A surface that mixes carboxylates with exposed hydrophobic side chains poses a chemical problem for a binder. Nonpolar groups gain from being buried, while acids pay for any water they lose unless another partner replaces it. Our target, a SnoaL-like domain-containing protein from Actinomycetota, presents such a surface, and our binder is a nanobody. All structures and binding outcomes here are computed, and none has been checked by experiment.

Target sequence: MTSPTSATELHTTVETYWSSAESRDWTGFAATLAEDVVYDLPQTRERIRGKEAYVRFNKEYPGDWHLRIQRIVADSDQAVTWIHFTVGLEEMYAVTFFTADEEGRITAITDFWPEAYEPPAGREHLVERY

Starting nanobody: QVQLQESGGGLVQPGGSLRLSCAASGSVSSSFSRGWYRQAPGKQREPVAISFSLGRTYYAEPVKGRFTISRDNAQNKVYLQMNSLKPEDTAVYYCWLFRILNFLESWGQGTQVTVSS

Computed backbone of the complex, before any changes:
Amino acid sequence: MTSPTSATELHTTVETYWSSAESRDWTGFAATLAEDVVYDLPQTRERIRGKEAYVRFNKEYPGDWHLRIQRIVADSDQAVTWIHFTVGLEEMYAVTFFTADEEGRITAITDFWPEAYEPPAGREHLVERY
Amino acid sequence: QVQLQESGGGLVQPGGSLRLSCAASGSVSSSFSRGWYRQAPGKQREPVAISFSLGRTYYAEPVKGRFTISRDNAQNKVYLQMNSLKPEDTAVYYCWLFRILNFLESWGQGTQVTVSS
Repeated sequence: MTSPTSATELHTTVETYWSSAESRDWTGFAATLAEDVVYDLPQTRERIRGKEAYVRFNKEYPGDWHLRIQRIVADSDQAVTWIHFTVGLEEMYAVTFFTADEEGRITAITDFWPEAYEPPAGREHLVERY
Repeated sequence: QVQLQESGGGLVQPGGSLRLSCAASGSVSSSFSRGWYRQAPGKQREPVAISFSLGRTYYAEPVKGRFTISRDNAQNKVYLQMNSLKPEDTAVYYCWLFRILNFLESWGQGTQVTVSS
């Protein structure tokens, strides 16, 4: 029997992470994080170290934003989530990678927020638009 | 920092037409949504028409089929063609830009549209 912090527990942890943020339950959000969690945003080369700083970063994000989990894929110590993020009628998606310790707390987060862009010309015969 | 300037508002009879124009200063990338909100006296500001970053559009239900959003990329302008105007369309109309990634939001000062006989 593997540790209870296997794929099922981590799945639940990242689900709690996102649902807590959506409900502005910053206590529940913080409870999913290791004290020394590190957040990386490679698109801007920004890094946040520590639970308190990362909770504040999220609390201070402006606007009446909302999110919905599209998909969670979890292994015993890693997970990836795909979320739908909205502010009013505006939307985008995020893909977020999580690493957890043996106690099931998130220790590392790598976050991607791909913006929409126009497709390059010349490949219209290969794709369909949706 | 993007600045927005609206024009084209005014007084019009029911059934008439107006075309609102919004000029944006500075560089506005394809990742910005752009559009029009309106606010009638005593009501909350509401979305009217939005052109999203990939060309998908939104129209509020009361204006569908009557209003058309369009843009002139060469002049960095966005337009709202308003046809078959009704008294309930009376409001201040605001041009709006938004980039969701970093919550960059810009509003124009508004242009009054009044529909009355």

Numbering runs sequentially along each chain, without an antibody scheme. The site combines a strand-and-loop stretch from target Phe85 to Met92 with loops around Tyr61 and Glu115. Every mutation is in the binder, and each mutant is built on and compared with the baseline, the best design so far.

We begin with Ser33His, Tyr58Gln and Ile100Leu. In CDR1, Ser33 hydrogen-bonds to target Glu90, and in CDR2, Tyr58 rests on target Leu89. In CDR3, Ile100 lies against target Phe85, Thr86, Val87, Glu90, Glu91 and Met92, its backbone bonded to Tyr61. Once these mutations are made, the binder is predicted to grip far more loosely than the baseline. No reliable pose emerges, and we cannot apportion the blame.

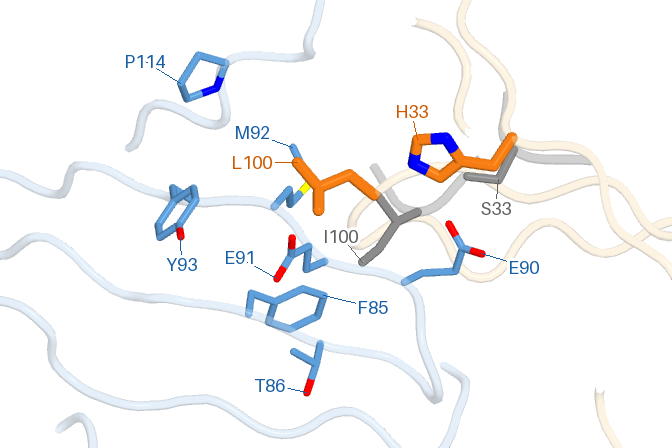
Ile100Leu and Ser33His, laid onto the earlier pose near target Phe85, Glu90 and Met92, with old side chains gray, new ones orange and target residues blue. Throughout, dashed lines are the polar contacts of just the one model drawn; some don't hold up in repeat predictions, and the text doesn't count them.

Phe98Tyr adds a hydroxyl to a CDR3 ring that contacts target Val87 and Glu90. This mutant is predicted to underperform the baseline badly. Its placement is uncertain, so we can only suppose that the hydroxyl lacks room or a partner to offset its burial.

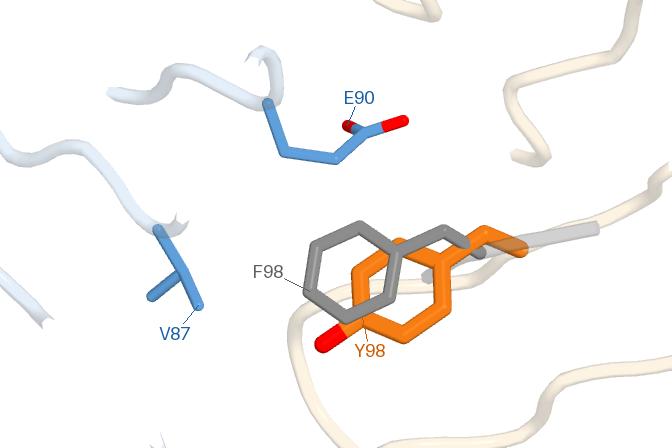
Phe98Tyr beside target Val87 and Glu90.

Phe52Ile replaces a CDR2 ring lying against target Leu89 and Glu90. Carrying it, the binder forms a modelled interaction that roughly matches the baseline's. Ile52 reaches only Leu89, and binder Pro47 loses touch with that leucine. The ring seems dispensable, but the baseline stays.

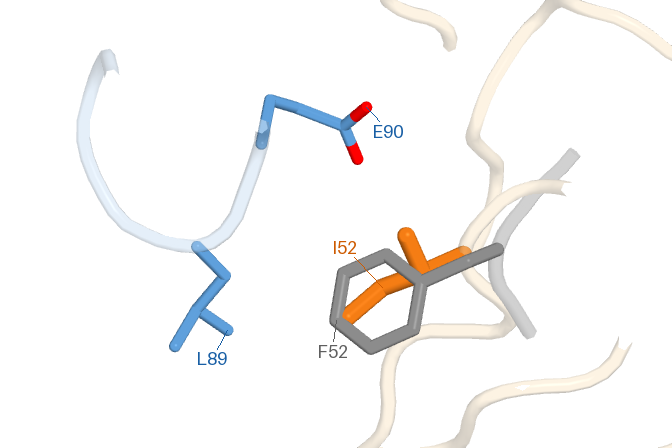
Phe52Ile with target Leu89 and Glu90.

Trp96Val shrinks a CDR3 residue that leans on target Glu90. With this change, the predicted grip is much looser, and no dependable pose is found. The indole may cover part of the interface or support its own loop in a way valine cannot.

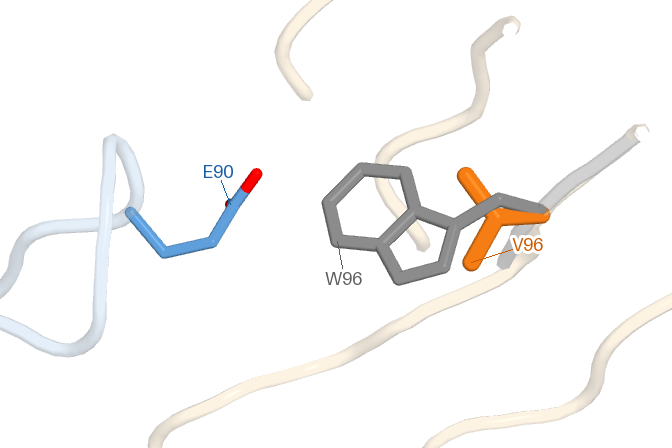
Trp96Val, laid onto the earlier pose, near target Glu90.

Leu54Gly removes a CDR2 side chain that touches target Ala116 and Tyr117. The mutant is predicted to outbind the baseline, and takes its place. Gly54 only grazes target Ala116 through Pro119. Binder Phe103 gains contact with target Tyr61, while binder Leu101 loses its backbone bond to that tyrosine. Perhaps leucine crowds the site, or glycine permits a more comfortable turn.

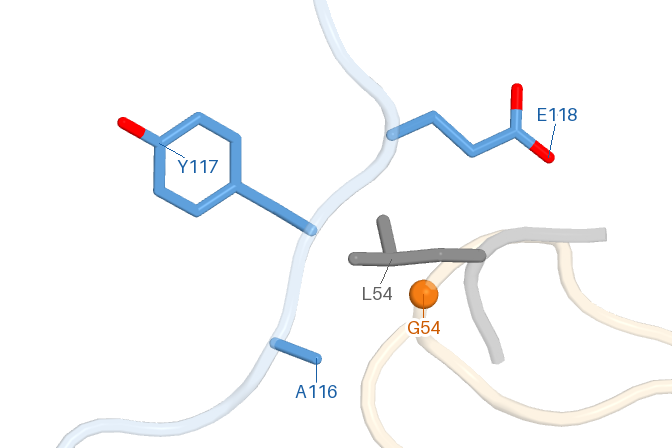
Leu54Gly near target Ala116, Tyr117 and Glu118.

Next come Tyr58Glu, Leu101Met and Phe103Leu. Tyr58 covers target Leu89; in CDR3, Leu101 meets target Met92, Trp113 and Glu115, and Phe103 meets target Tyr61, Pro62 and Gly63. The computed interaction is far weaker than the baseline's, with no trustworthy pose. A carboxylate beside a leucine on an acidic surface is a plausible culprit, but either CDR3 change could also matter.

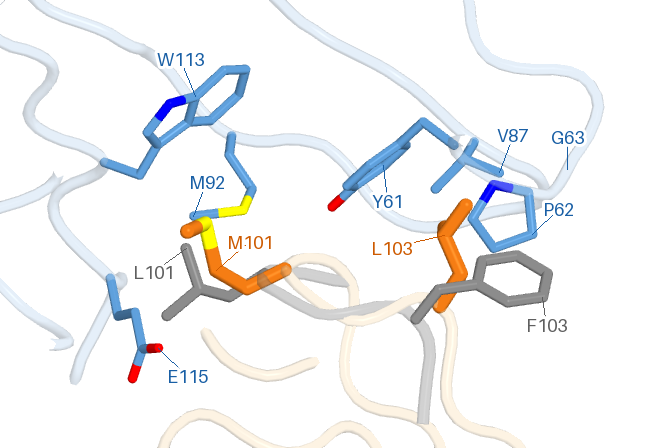
Leu101Met and Phe103Leu among target Tyr61, Pro62, Met92 and Trp113.

Ser31His and Ser53Pro alter a CDR1 serine touching target Glu115 and a CDR2 serine that skims target Ala116 through Glu118. Once both are made, the binder is predicted to grip more tightly, and becomes the baseline. His31 keeps the Glu115 contact and hydrogen-bonds to the backbone of Ala116, against which Pro53 settles. Binder Arg56 gains a bond to the target Leu89 backbone and packing against Glu91, although binder Ile100 and Phe103 lose their links to target Tyr61. The new bonds and a stiffer CDR2 could both help, and the credit cannot be divided.

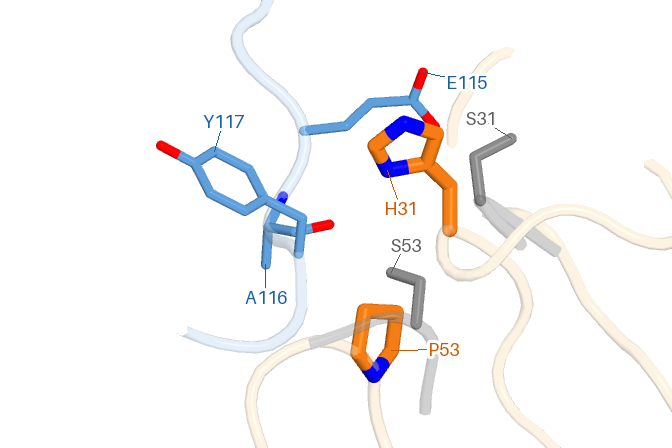
Ser31His and Ser53Pro alongside target Glu115, Ala116 and Tyr117.

Now take Pro53Val with Phe103Tyr. The proline touches target Ala116, and the phenylalanine touches target Pro62, Gly63 and Val87. This mutant is predicted to match the baseline and is not kept. Val53 retains Ala116, Tyr103 adds target Tyr61, and binder Ile100 recovers its backbone bond there, but binder Arg56 gives up its recent gains. These shifts may cancel.

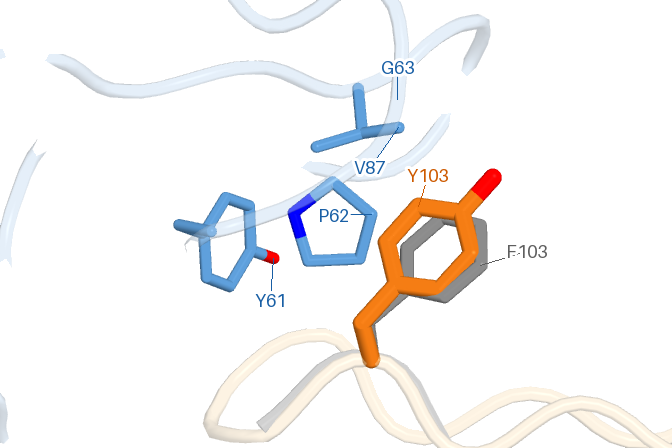
Phe103Tyr with target Tyr61, Pro62, Gly63 and Val87.

Arg99His replaces a CDR3 arginine that forms a salt bridge with target Glu115. The modelled interaction is about as strong as the baseline's, which stands. His99 hydrogen-bonds to the same glutamate, and binder Ile100 and Phe103 regain their links to target Tyr61. A full positive charge appears unnecessary at this position.

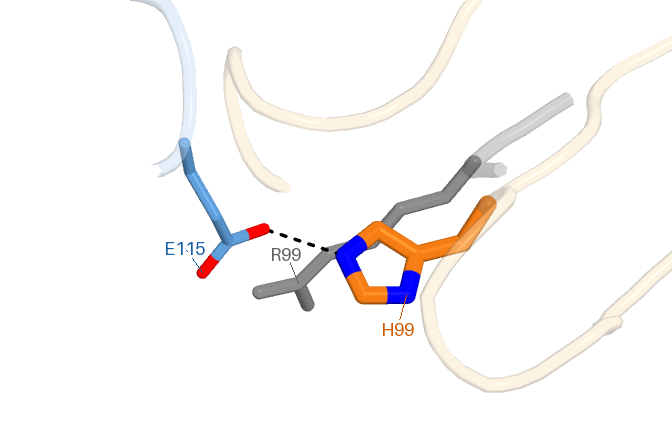
Arg99His facing target Glu115.

Ile100Val trims one carbon from the side chain nestled against target Phe85 through Val87 and Glu90 through Met92. With this mutation, the binder is expected to hold on more loosely. Val100 bonds to target Tyr61 through its backbone, but its packing is reduced to Glu90 and Met92. Valine is probably too short to fill the space.

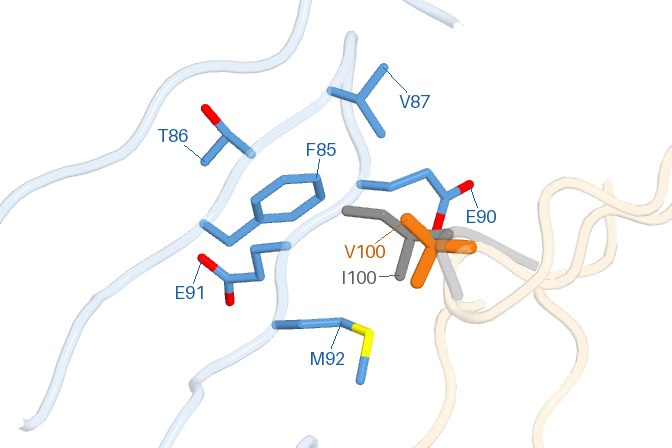
Ile100Val among target Phe85, Val87, Glu90 and Met92.

Arg99Asn and Asn102Arg move a charge along CDR3. Arg99 pairs with target Glu115, whereas Asn102 has no persistent partner on the target. The mutant matches the baseline in predicted binding and is set aside. Asn99 hardly reaches Glu115, but Arg102 takes over the salt bridge, suggesting that this acid can be served from either position.

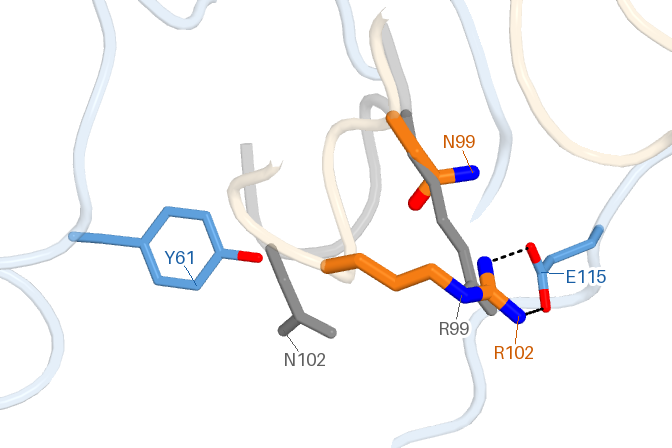
Arg99Asn and Asn102Arg near target Tyr61 and Glu115.

Ile100Lys puts a flexible, charged chain where isoleucine contacts target Phe85, Val87, Met92 and their neighbors. Carrying it, the binder forms a far weaker predicted interaction. Lys100 keeps only Val87 and Met92, and binder Leu101 loses target Met92 and Trp113. New contacts elsewhere, including a salt bridge from binder Arg71 to target Glu118, do not compensate. Despite the nearby acids, this spot seems to want nonpolar packing.

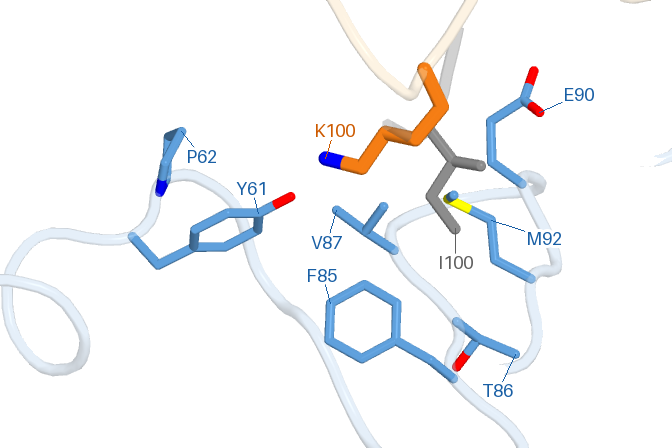
Ile100Lys with target Phe85, Val87, Glu90 and Met92.

Gly54Arg and Asn102Met enlarge two residues: the glycine brushes target Ala116 through Pro119, and the asparagine has no lasting target contact. The predicted grip is looser than the baseline's. Arg54 lies along Ala116, Tyr117 and Glu118 and makes a backbone bond to Glu118, while Met102 just skims target Thr44 and Tyr61. However, binder Pro53 loses Ala116, and binder Arg56 loses its bond to target Leu89 and its packing against Glu91. Bulk at 54 may displace its neighbors, though the methionine could share responsibility.

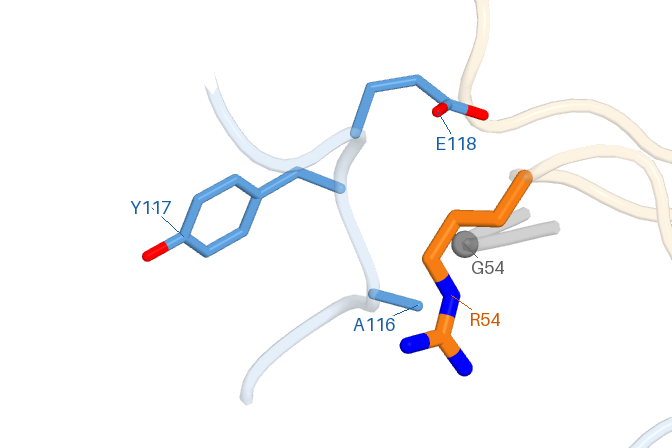
Gly54Arg against target Ala116, Tyr117 and Glu118.

Consider Ile50Asn, Phe98Arg and Asn102His together. Ile50 of CDR2 touches target Leu89, Phe98 touches target Glu90, and Asn102 has no regular target partner. This mutant is predicted to fall far short of the baseline. Arg98 forms a salt bridge with Glu90 and bonds to the target Val87 backbone, but Asn50 almost lets go of Leu89, His102 stays unengaged, and binder Leu101 loses target Met92. The new polar contacts apparently cannot repay the lost nonpolar ones.

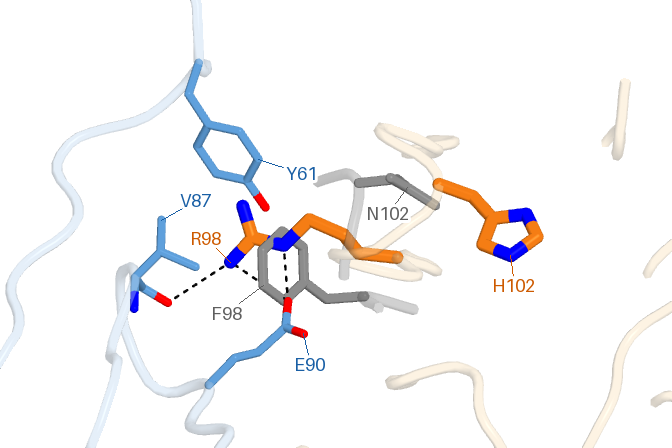
Phe98Arg and Asn102His near target Tyr61, Val87 and Glu90.

Phe52Lys, Pro53Tyr and Phe103Thr follow. On the target, Phe52 contacts Leu89 and Glu90, Pro53 contacts Ala116, and Phe103 contacts Pro62, Gly63 and Val87. The computed interaction is much weaker than the baseline's. Lys52 bonds to the Leu89 backbone, Tyr53 reaches Ala116 and Tyr117, and Thr103 bonds to Tyr61 but keeps only Pro62 of the old contacts. Binder His31 and Arg56 lose their bonds to the target backbone. A disturbed CDR2 and the missing ring at 103 are both possible causes.

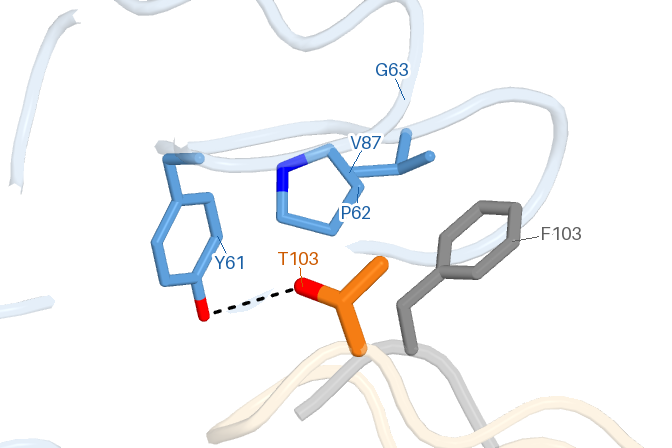
Phe103Thr with target Tyr61, Pro62, Gly63 and Val87.

Another mutant combines Ser30Gly, Phe52Ser and Phe103Tyr. Ser30 of CDR1 grazes target Tyr117, Phe52 rests on target Leu89 and Glu90, and Phe103 lies against target Pro62, Gly63 and Val87. Once these mutations are made, the predicted grip is tighter, and all are carried forward. Gly30 makes no consistent contact, Ser52 hydrogen-bonds to Glu90, Tyr103 covers Tyr61, Pro62 and Gly63, and binder Ile100 regains its backbone bond to Tyr61. Giving the carboxylate a hydroxyl partner is an appealing explanation, but no mutant isolates it.

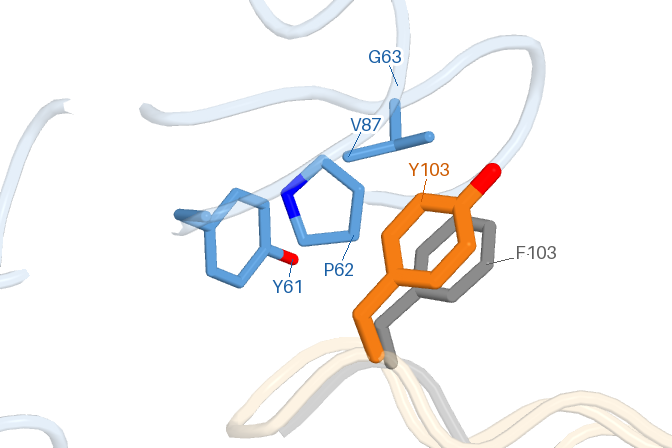
Phe103Tyr beside target Tyr61, Pro62, Gly63 and Val87.

Phe98Tyr now returns with Ile100Tyr. Phe98 touches target Val87 and Glu90, and Ile100 spans the target patch from Phe85 to Met92. This mutant is predicted to underperform the baseline by a wide margin. Tyr98 keeps only Glu90, while Tyr100 reaches toward target Tyr61 and Pro62, bonding to the latter's backbone and leaving Thr86, Glu90 and Glu91. Binder Ser52 and Trp96 also lose Glu90. Tyrosine may be too large at 100, but Phe98Tyr alone was already very damaging in the starting design.

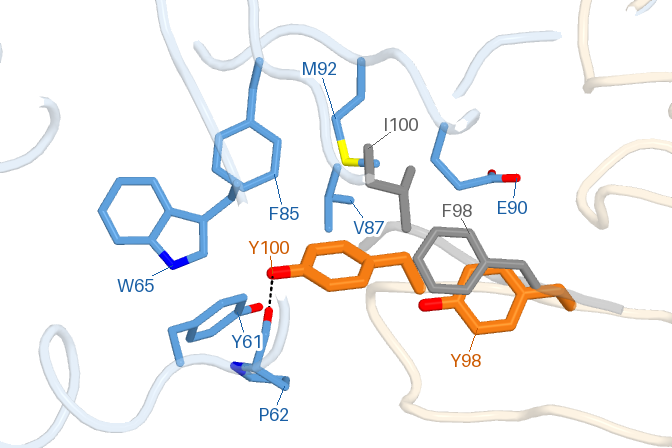
Ile100Tyr and Phe98Tyr among target Tyr61, Pro62, Phe85, Val87, Glu90 and Met92.

Ser52Pro removes the hydroxyl that bonds to target Glu90. Carrying it, the binder forms a weaker modelled interaction than the baseline does. Pro52 only brushes target Glu118, binder Gly55 loses a backbone bond to that residue, and binder Arg56 loses both its bond to target Leu89 and its salt bridge with Glu91. Since isoleucine was tolerated here earlier, a distorted CDR2 backbone probably matters alongside the missing hydroxyl.

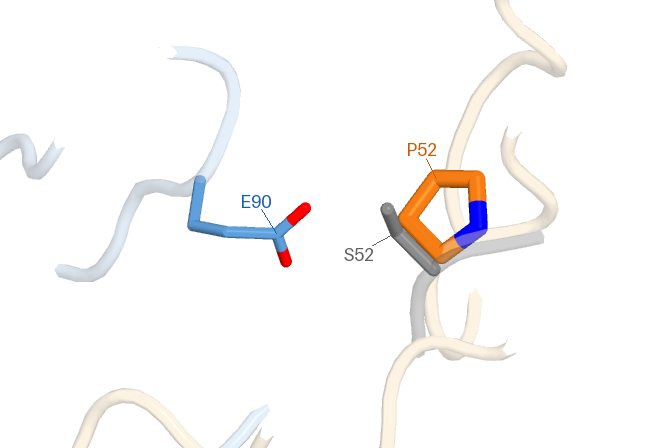
Ser52Pro near target Glu90.

The best design therefore carries Ser30Gly, Ser31His, Phe52Ser, Ser53Pro, Leu54Gly and Phe103Tyr. It is predicted to bind far better than the starting nanobody, through a confidently modelled interface.

Final nanobody: QVQLQESGGGLVQPGGSLRLSCAASGSVSGHFSRGWYRQAPGKQREPVAISSPGGRTYYAEPVKGRFTISRDNAQNKVYLQMNSLKPEDTAVYYCWLFRILNYLESWGQGTQVTVSS

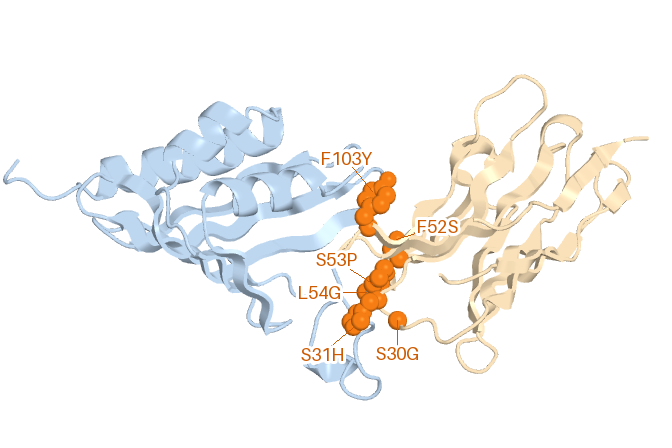
The whole final complex, with the target pale blue, the binder pale orange and side chains that differ from the start as orange spheres.

What does this target want? The predictions favor a closely fitted nonpolar core in CDR3: Ile100 against target Phe85, Val87 and Met92, with Phe98 and Trp96 beside target Val87 and Glu90. Single mutations show the cost of shortening or charging residue 100, adding a hydroxyl at 98, or shrinking 96. With less direct evidence, they also favor Leu101 against target Met92 and Trp113, an aromatic ring at 103 over the target's Tyr61 loop, and hydrophobic cover for target Leu89 from Ile50 and Tyr58.

Around that core, the predictions favor polar partners for the acids: binder Ser33 and Ser52 for target Glu90, Arg56 for Glu90 and Glu91, and an arginine or histidine at 99 for Glu115. His31 and Pro53 suit target Ala116, and glycine at 54 leaves a compact turn in which the backbones of binder Gly54 and Gly55 bond to target Arg129 and Glu118. They disfavor proline at 52, bulk at 54, and trading nonpolar packing for extra charge, even on a surface this acidic.